# Mutating a minibinder against a DUF1990 protein

The target was a DUF1990 domain-containing protein from Nocardiaceae.

Target sequence: MSVVTPPVVRQHGISDDLLALTTLTDIAYIDCHVLETTTATTRTAQQWAHAIMADVPDTIRDQLAAAWSRIELDLHPGAPDTVAGWRIALATPERVVLRANSGLGFHGELVVEVDDGTVRIATFVAMGESWTPAAWFSIVPGHLAFVRSLLERAGQRATGPAL

Starting binder: DEVREKLRNVFKFEDYFEENFPELLEEIREAAEENGFDLFGDFFEGFTDIDEFLEAFEEEWEDQMEFYEELREDYEERYR

Predicted structure:
């Protein structure tokens, strides 16, 4: 049985083209995680988004649902034109933009971009009618760790079985 | 142009956290001591020691600050 090399995921720079995809104004928070993989173009951006957020083990699905409920995201699971309940605002083979608003008064976008050799997921948060930077601070480390783990798992599944 | 507008508020938020980091971290410690680690979900690998949790928290935030430093350098080179 051969060992599958884990894909490398890190926070890394974000391109101007990717920054231009968010439609949010008054952005207060950005992050971007990058997976380097030769399998990047085997899936569209929307297929990668499904692999990252929807096609996950039951325990991960429950953790996502709990986290999203705690920040009161207005999600529509099972609705058409969504990924894990996030509304698809734009989809091309290379890029998908997902949107959800929070009952806590912020607006979120997730963007998945596929390039030759890389898959990126970027998070954009804009504060709506209220600004609560201290409350967001407590969420960020958990968010960063979780997104990294989700992208790693999706990358491991994309490289296929090591049998 | 559109990148410039999007980044301006991000750096205000970054500055806020840089100025207030010790106080915010102490608030996290107090909350965890009073209410436990379930405030932060299970994705912190089930920490049971507040000092280990805070170290992991700081490591994740350090990664985010490195990302922001890269963005700020690109912004300052381009627009200043």

All structures and binding effects here are model predictions, and experiments might show something different.

## The two helices and their connecting loop

The first candidate combined V10P and F57Y. In the binder's first helix, V10 lay against target I27 and I30 and shared a backbone hydrogen bond with I27. In the second, F57 rested on target F137 and P141. The predicted effect was negative. Proline kept the packing but lost the hydrogen bond, plausibly because it lacks a backbone NH, while tyrosine reached only P141. Either change could have been responsible.

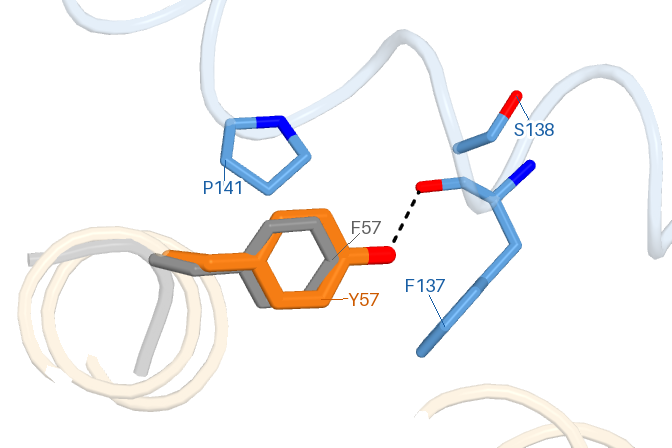
F57Y near target F137, S138 and P141, with the old side chain gray, the new one orange and target residues blue. In every panel, a dashed line is a polar contact in that particular model; the text goes by what most predictions agree on, which may be fewer bonds.

Next came K6Q and F43L. Binder K6 hydrogen-bonded to the backbone of target L19, A20 and T22, and F43, in the loop, touched target F146. The pair was predicted to weaken binding. Leucine still met F146, but glutamine bonded to target L24 instead, and binder N9 and V10 lost their hydrogen bonds. Lysine's long, charged side chain may have helped hold that stretch in place.

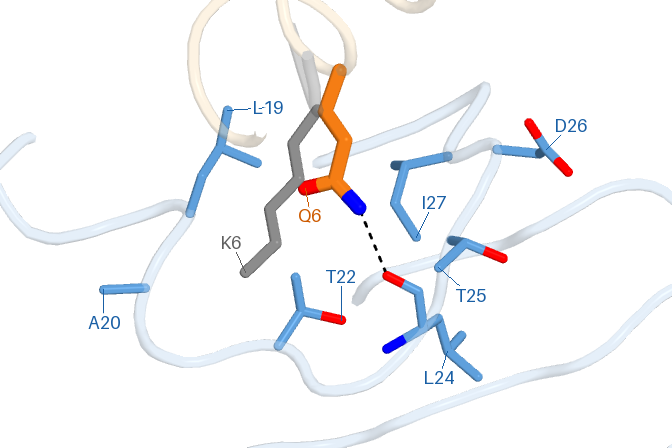
K6Q beside target L19, A20, T22 and L24.

F57R and F67W replaced the ring on target F137 and P141 and another nestled among target Q11 to I14 and I30 to C32. A large predicted loss followed. R57 gave up F137, and W67 no longer reached target G13 or C32. Arginine probably suited the nonpolar surface poorly, and tryptophan may have been too bulky to settle fully.

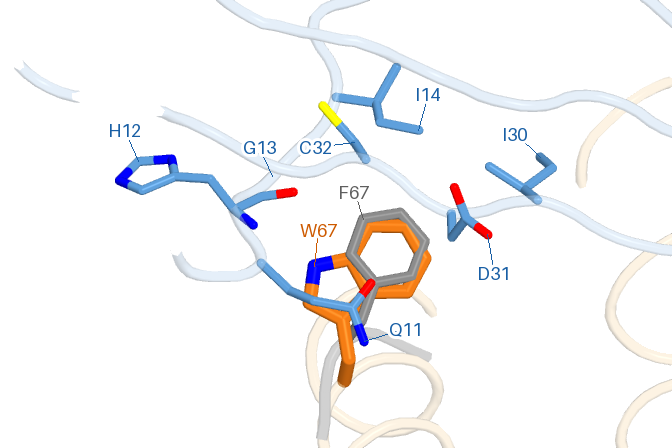
F67W among target Q11 to I14 and I30 to C32.

D42L and D63W changed two peripheral aspartates: binder D42 grazed target Q63, and binder D63 grazed target Q11 and R148. The candidate was predicted to destabilize the complex severely. It had no reliable placement on the target, and such faint original contacts did not explain why.

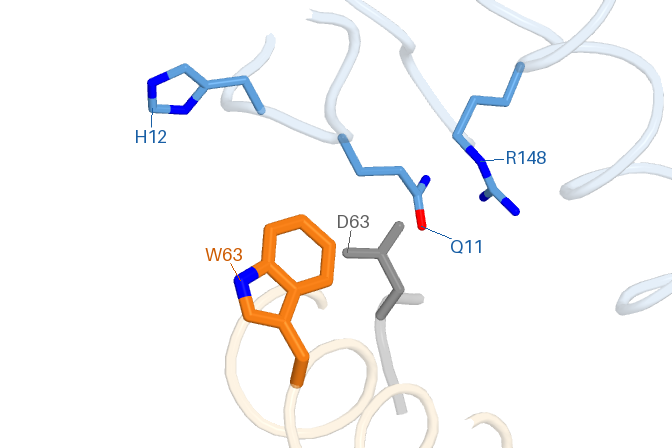
D63W overlaid on the earlier pose, near target Q11, H12 and R148.

Another candidate paired I28E, at a residue lying against target F137 and S138, with F43H, at the ring on target F146. Predicted binding diminished sharply, and no dependable binding arrangement emerged. Putting a charge beside F137 was probably costly, though the smaller, more polar histidine could also have contributed.

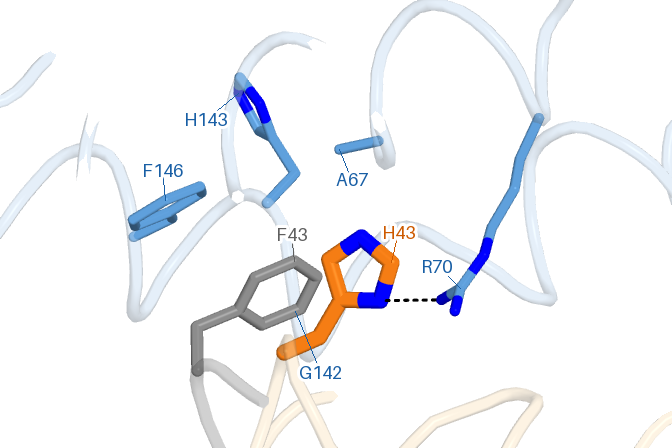
F43H near target R70, G142 and F146.

L39F and E60R followed. Binder L39 hydrogen-bonded through its backbone to target R70, while E60 lay over target P141 and A145 and formed a salt bridge with R148. The predicted effect was strongly negative, leaving the binder's position uncertain. Charge reversal was a likely cause, since it would trade attraction to R148 for repulsion.

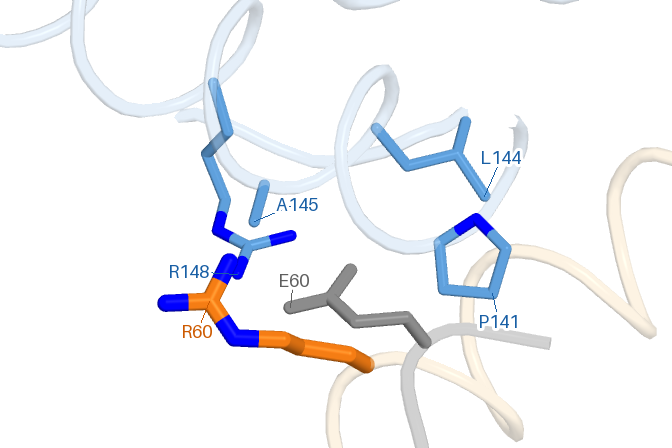
E60R overlaid on the earlier pose, near target P141, A145 and R148.

## The binder's N-terminus and the surface around target F137

V3N and R8E altered the start of the first helix, where V3 touched target D16 and L19 and R8 had no lasting target contact. This was a predicted gain, and the candidate became the working design. N3 hydrogen-bonded to the backbone of D16 and touched target L19 and A20, which may have secured the helix end. E8 stayed clear of the target, although an indirect effect of its charge remained possible.

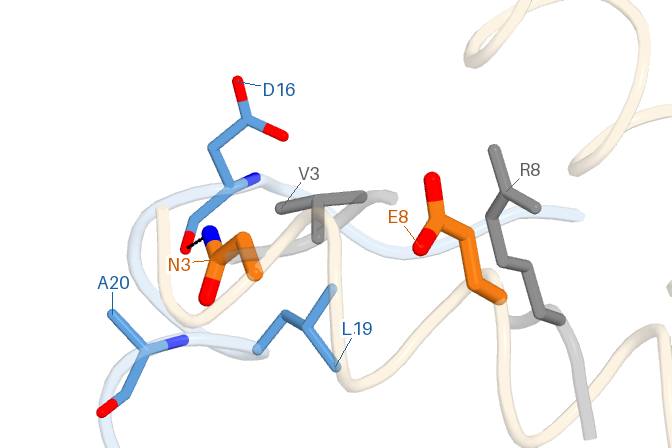
V3N and R8E, with target D16, L19 and A20.

On that background, F17L and F43P removed rings that touched target F137 and target Q63 and F146, respectively. The complex was predicted to be much less stable, and its geometry could not be trusted. Leucine may have covered F137 less well, and proline may have distorted the loop as well as removing its ring.

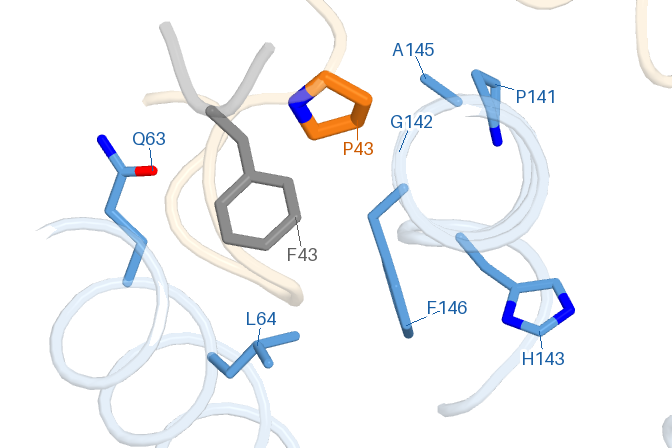
F43P overlaid on the earlier pose, near target Q63 and F146.

A32V and F53L came next. Binder A32 only brushed target S138, whereas F53 rested against S138 and P141. Predicted binding was essentially unchanged, so the working design stayed. Neither new side chain held a target contact, and binder I28 and F57 left target F137. New contacts, including binder Y16 with F137 and L24 with S138, may have compensated.

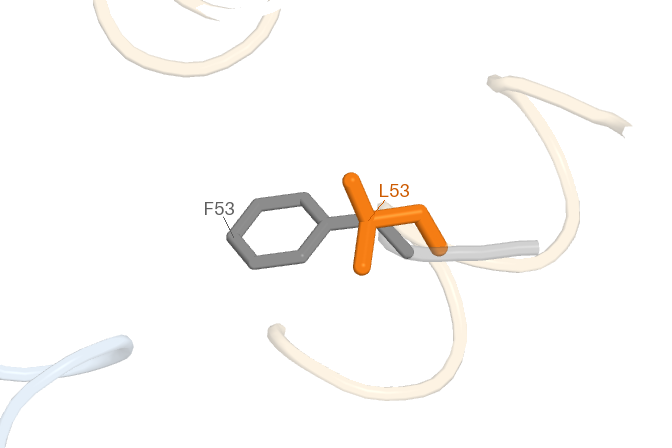
F53L, with the old binder overlaid on the new pose and no target residue close enough to draw.

With A31Q and F43Y, the mutations fell on an alanine skimming target A134 and S138 and on the ring against target Q63 and F146. The predicted effect was neutral, and neither was kept. Q31 made no persistent contact, while Y43 moved to target A67. The loop apparently could accommodate a similar ring with a different partner.

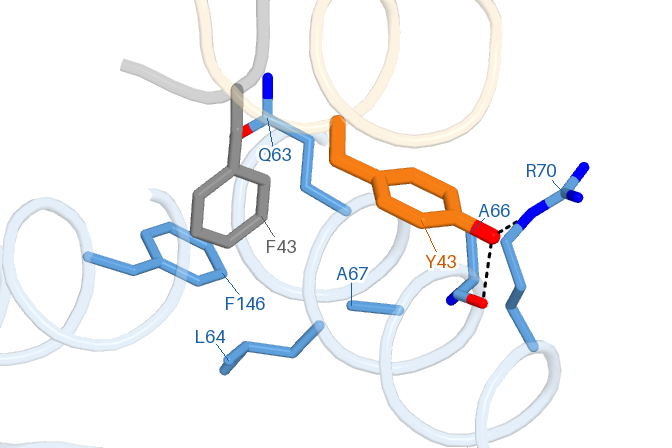
F43Y near target Q63, A67 and F146.

F17R and F67R put arginines where phenylalanines had touched target F137 and target H12, G13 and I30, respectively. They were predicted to weaken binding greatly. R17 still lay against F137, but R67 retained only H12 and approached target R10. Lost nonpolar packing and repulsion between like charges probably both mattered.

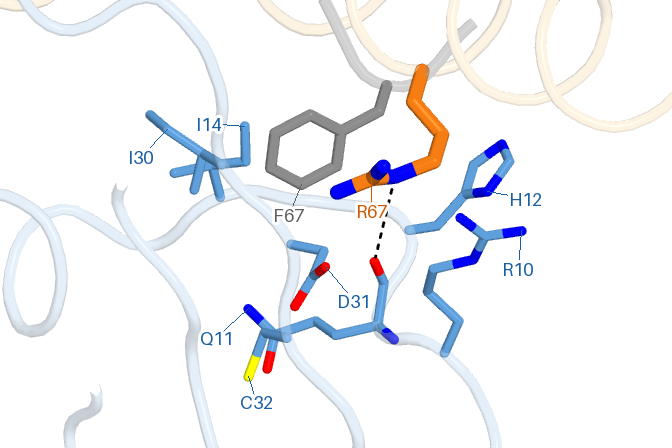
F67R near target R10, H12 and I30.

The next candidate carried F57E, at the ring on target F137 and P141, and E66Q, at a residue with no regular target partner. The predicted loss was large, with no credible bound arrangement. Glutamate at 57 was the likelier cause: together with the tyrosine and arginine candidates, it suggested that this spot disfavored polar groups.

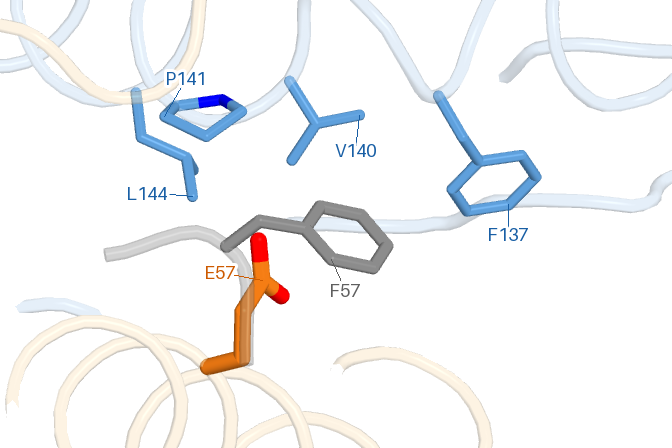
F57E overlaid on the earlier pose, near target F137, V140 and P141.

## The interface edges and central aromatic residues

N3I and D42P changed the asparagine bonded to target D16's backbone and the loop aspartate just within reach of target Q63. The pair was predicted to boost binding and joined R8E in the new working design. I3 gave up the hydrogen bond but lay against D16 and L19. P42 packed against target Q63 and F146, while binder F43 left F146. Proline may have added useful packing and stiffened the loop, but its share could not be separated from isoleucine's.

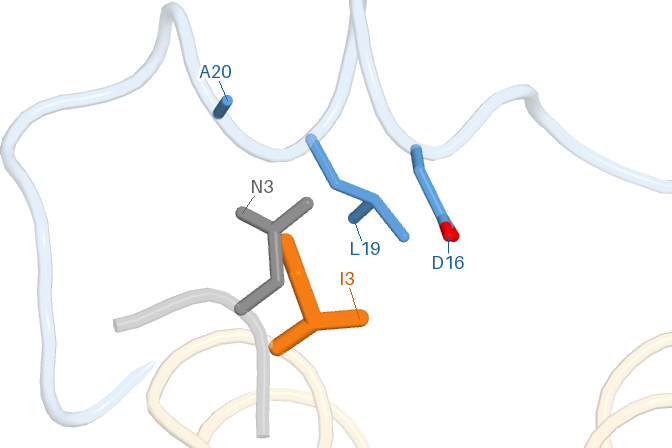
N3I beside target D16, L19 and A20.

L24T and W61F shrank two binder side chains. L24 touched target A134 and F137, while W61 covered target F137, V140 and P141 and hydrogen-bonded to F137's backbone. Predicted binding fell steeply. Both replacements contacted only F137. Reduced coverage was a likely reason, along with phenylalanine's lack of the ring NH that tryptophan uses for hydrogen bonding.

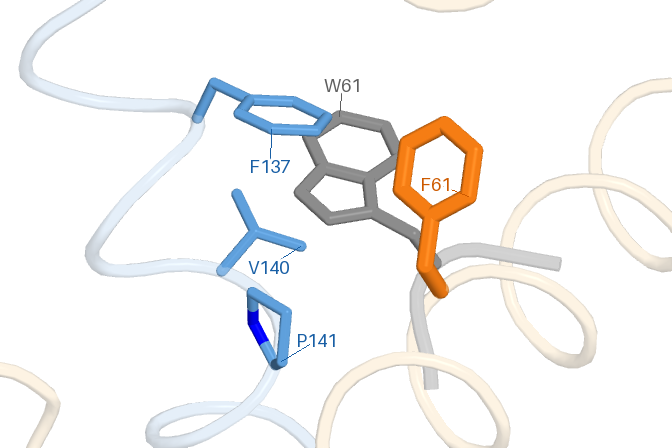
W61F near target F137, V140 and P141.

Y16E and E70D replaced a ring resting on target P133 and a glutamate hydrogen-bonded to target H12. The candidate was predicted to destabilize the complex. Neither new residue kept a target contact, and binder F17, F21 and L24 lost some packing. Glutamate probably could not stand in for a flat ring against proline, and aspartate may have been too short to reach H12.

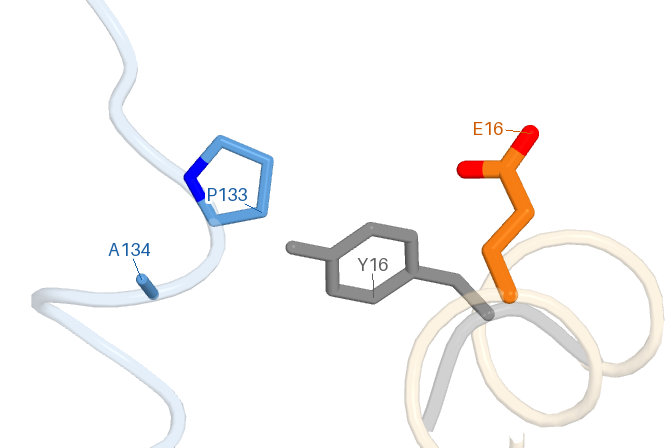
Y16E near target P133 and A134.

D63H and D74S removed negative charges from the second helix, where D63 marginally contacted target R148 and D74 had no stable target partner. The predicted effect was strongly negative. H63 grazed target R10 and S74 remained unengaged, while binder F21 and I28 lost target F137. The local contacts explained little, though weaker attraction to the target's arginines was one possibility.

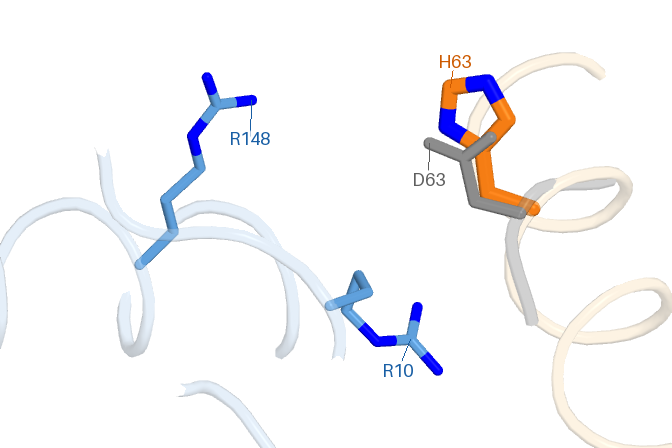
D63H near target R10 and R148.

In F13P with E70K, the outgoing phenylalanine had touched target A28 and P133, and the glutamate had bonded to target H12. This brought a major predicted loss and no convincing docked structure. Proline could have disrupted the first helix, and lysine could not accept a hydrogen bond as glutamate can.

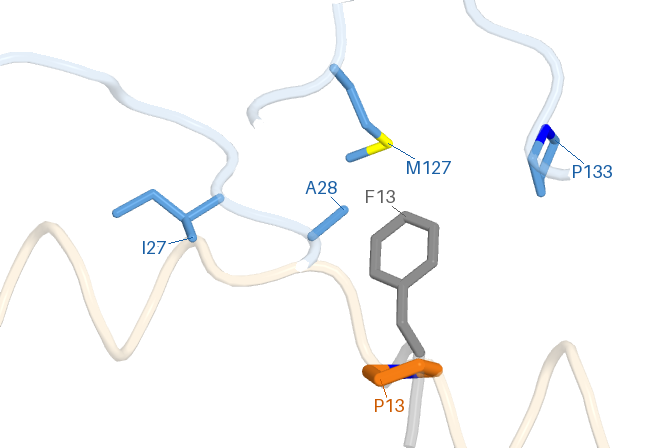
F13P near target I27, A28, M127 and P133.

N9I and L39E changed an asparagine bonded to the backbone of target D26 and I27, and a leucine lightly touching target R70. They were predicted to diminish binding substantially. I9 still touched D26 but, lacking a polar side chain, lost the hydrogen bonds. E39 made a backbone hydrogen bond to R70, which apparently did not offset this or the lost packing of binder F21, I28 and W61.

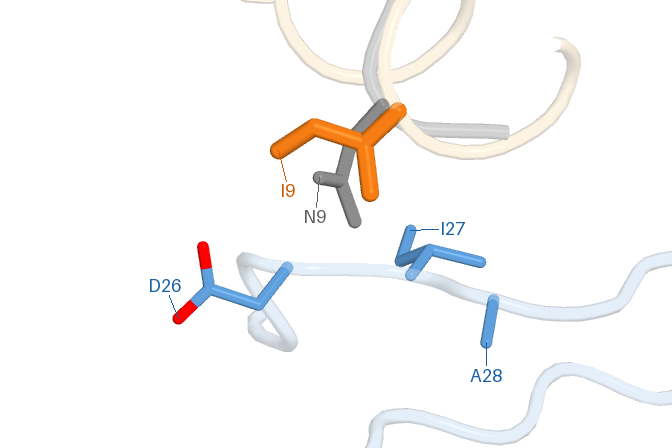
N9I beside target D26, I27 and A28.

## The whole interface

The best design carried V3I, R8E and D42P relative to the start. It was predicted to bind far more strongly, with a confidently modelled interface.

Final binder: DEIREKLENVFKFEDYFEENFPELLEEIREAAEENGFDLFGPFFEGFTDIDEFLEAFEEEWEDQMEFYEELREDYEERYR

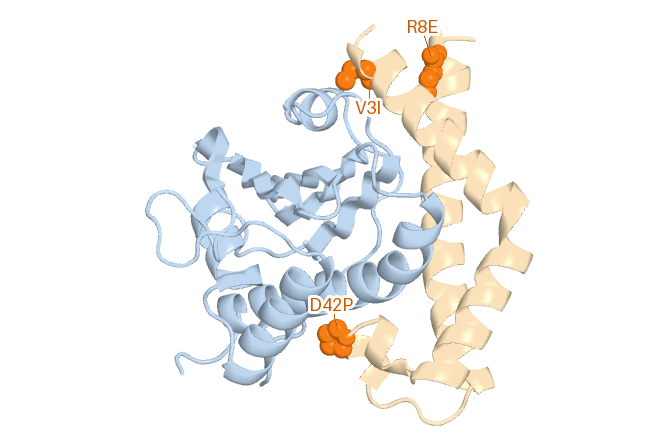
The final complex, with the target pale blue, the binder pale orange and side chains that differ from the start as orange spheres.

Because mutations came in pairs, preferences at single positions remained inferences. The predictions favored broad nonpolar coverage of target P133 to P141, especially F137, by binder F13, Y16, F17, L24, I28, F57 and W61. They also favored phenylalanine at 67 against target G13 and I30, and phenylalanine or tyrosine at 43. The best combination placed isoleucine at 3 against target L19 and proline at 42 against target Q63 and F146.

Around that core, the predictions favored polar side chains with the right reach: binder K6 and N9 for the target backbone between L19 and I27, E60 for target R148, and E70 for target H12. They argued against charges on the nonpolar patches, positive side chains near target R10 or R148, proline at helical positions 10 and 13, and removing the acids along the second helix, even where those seemed to touch little.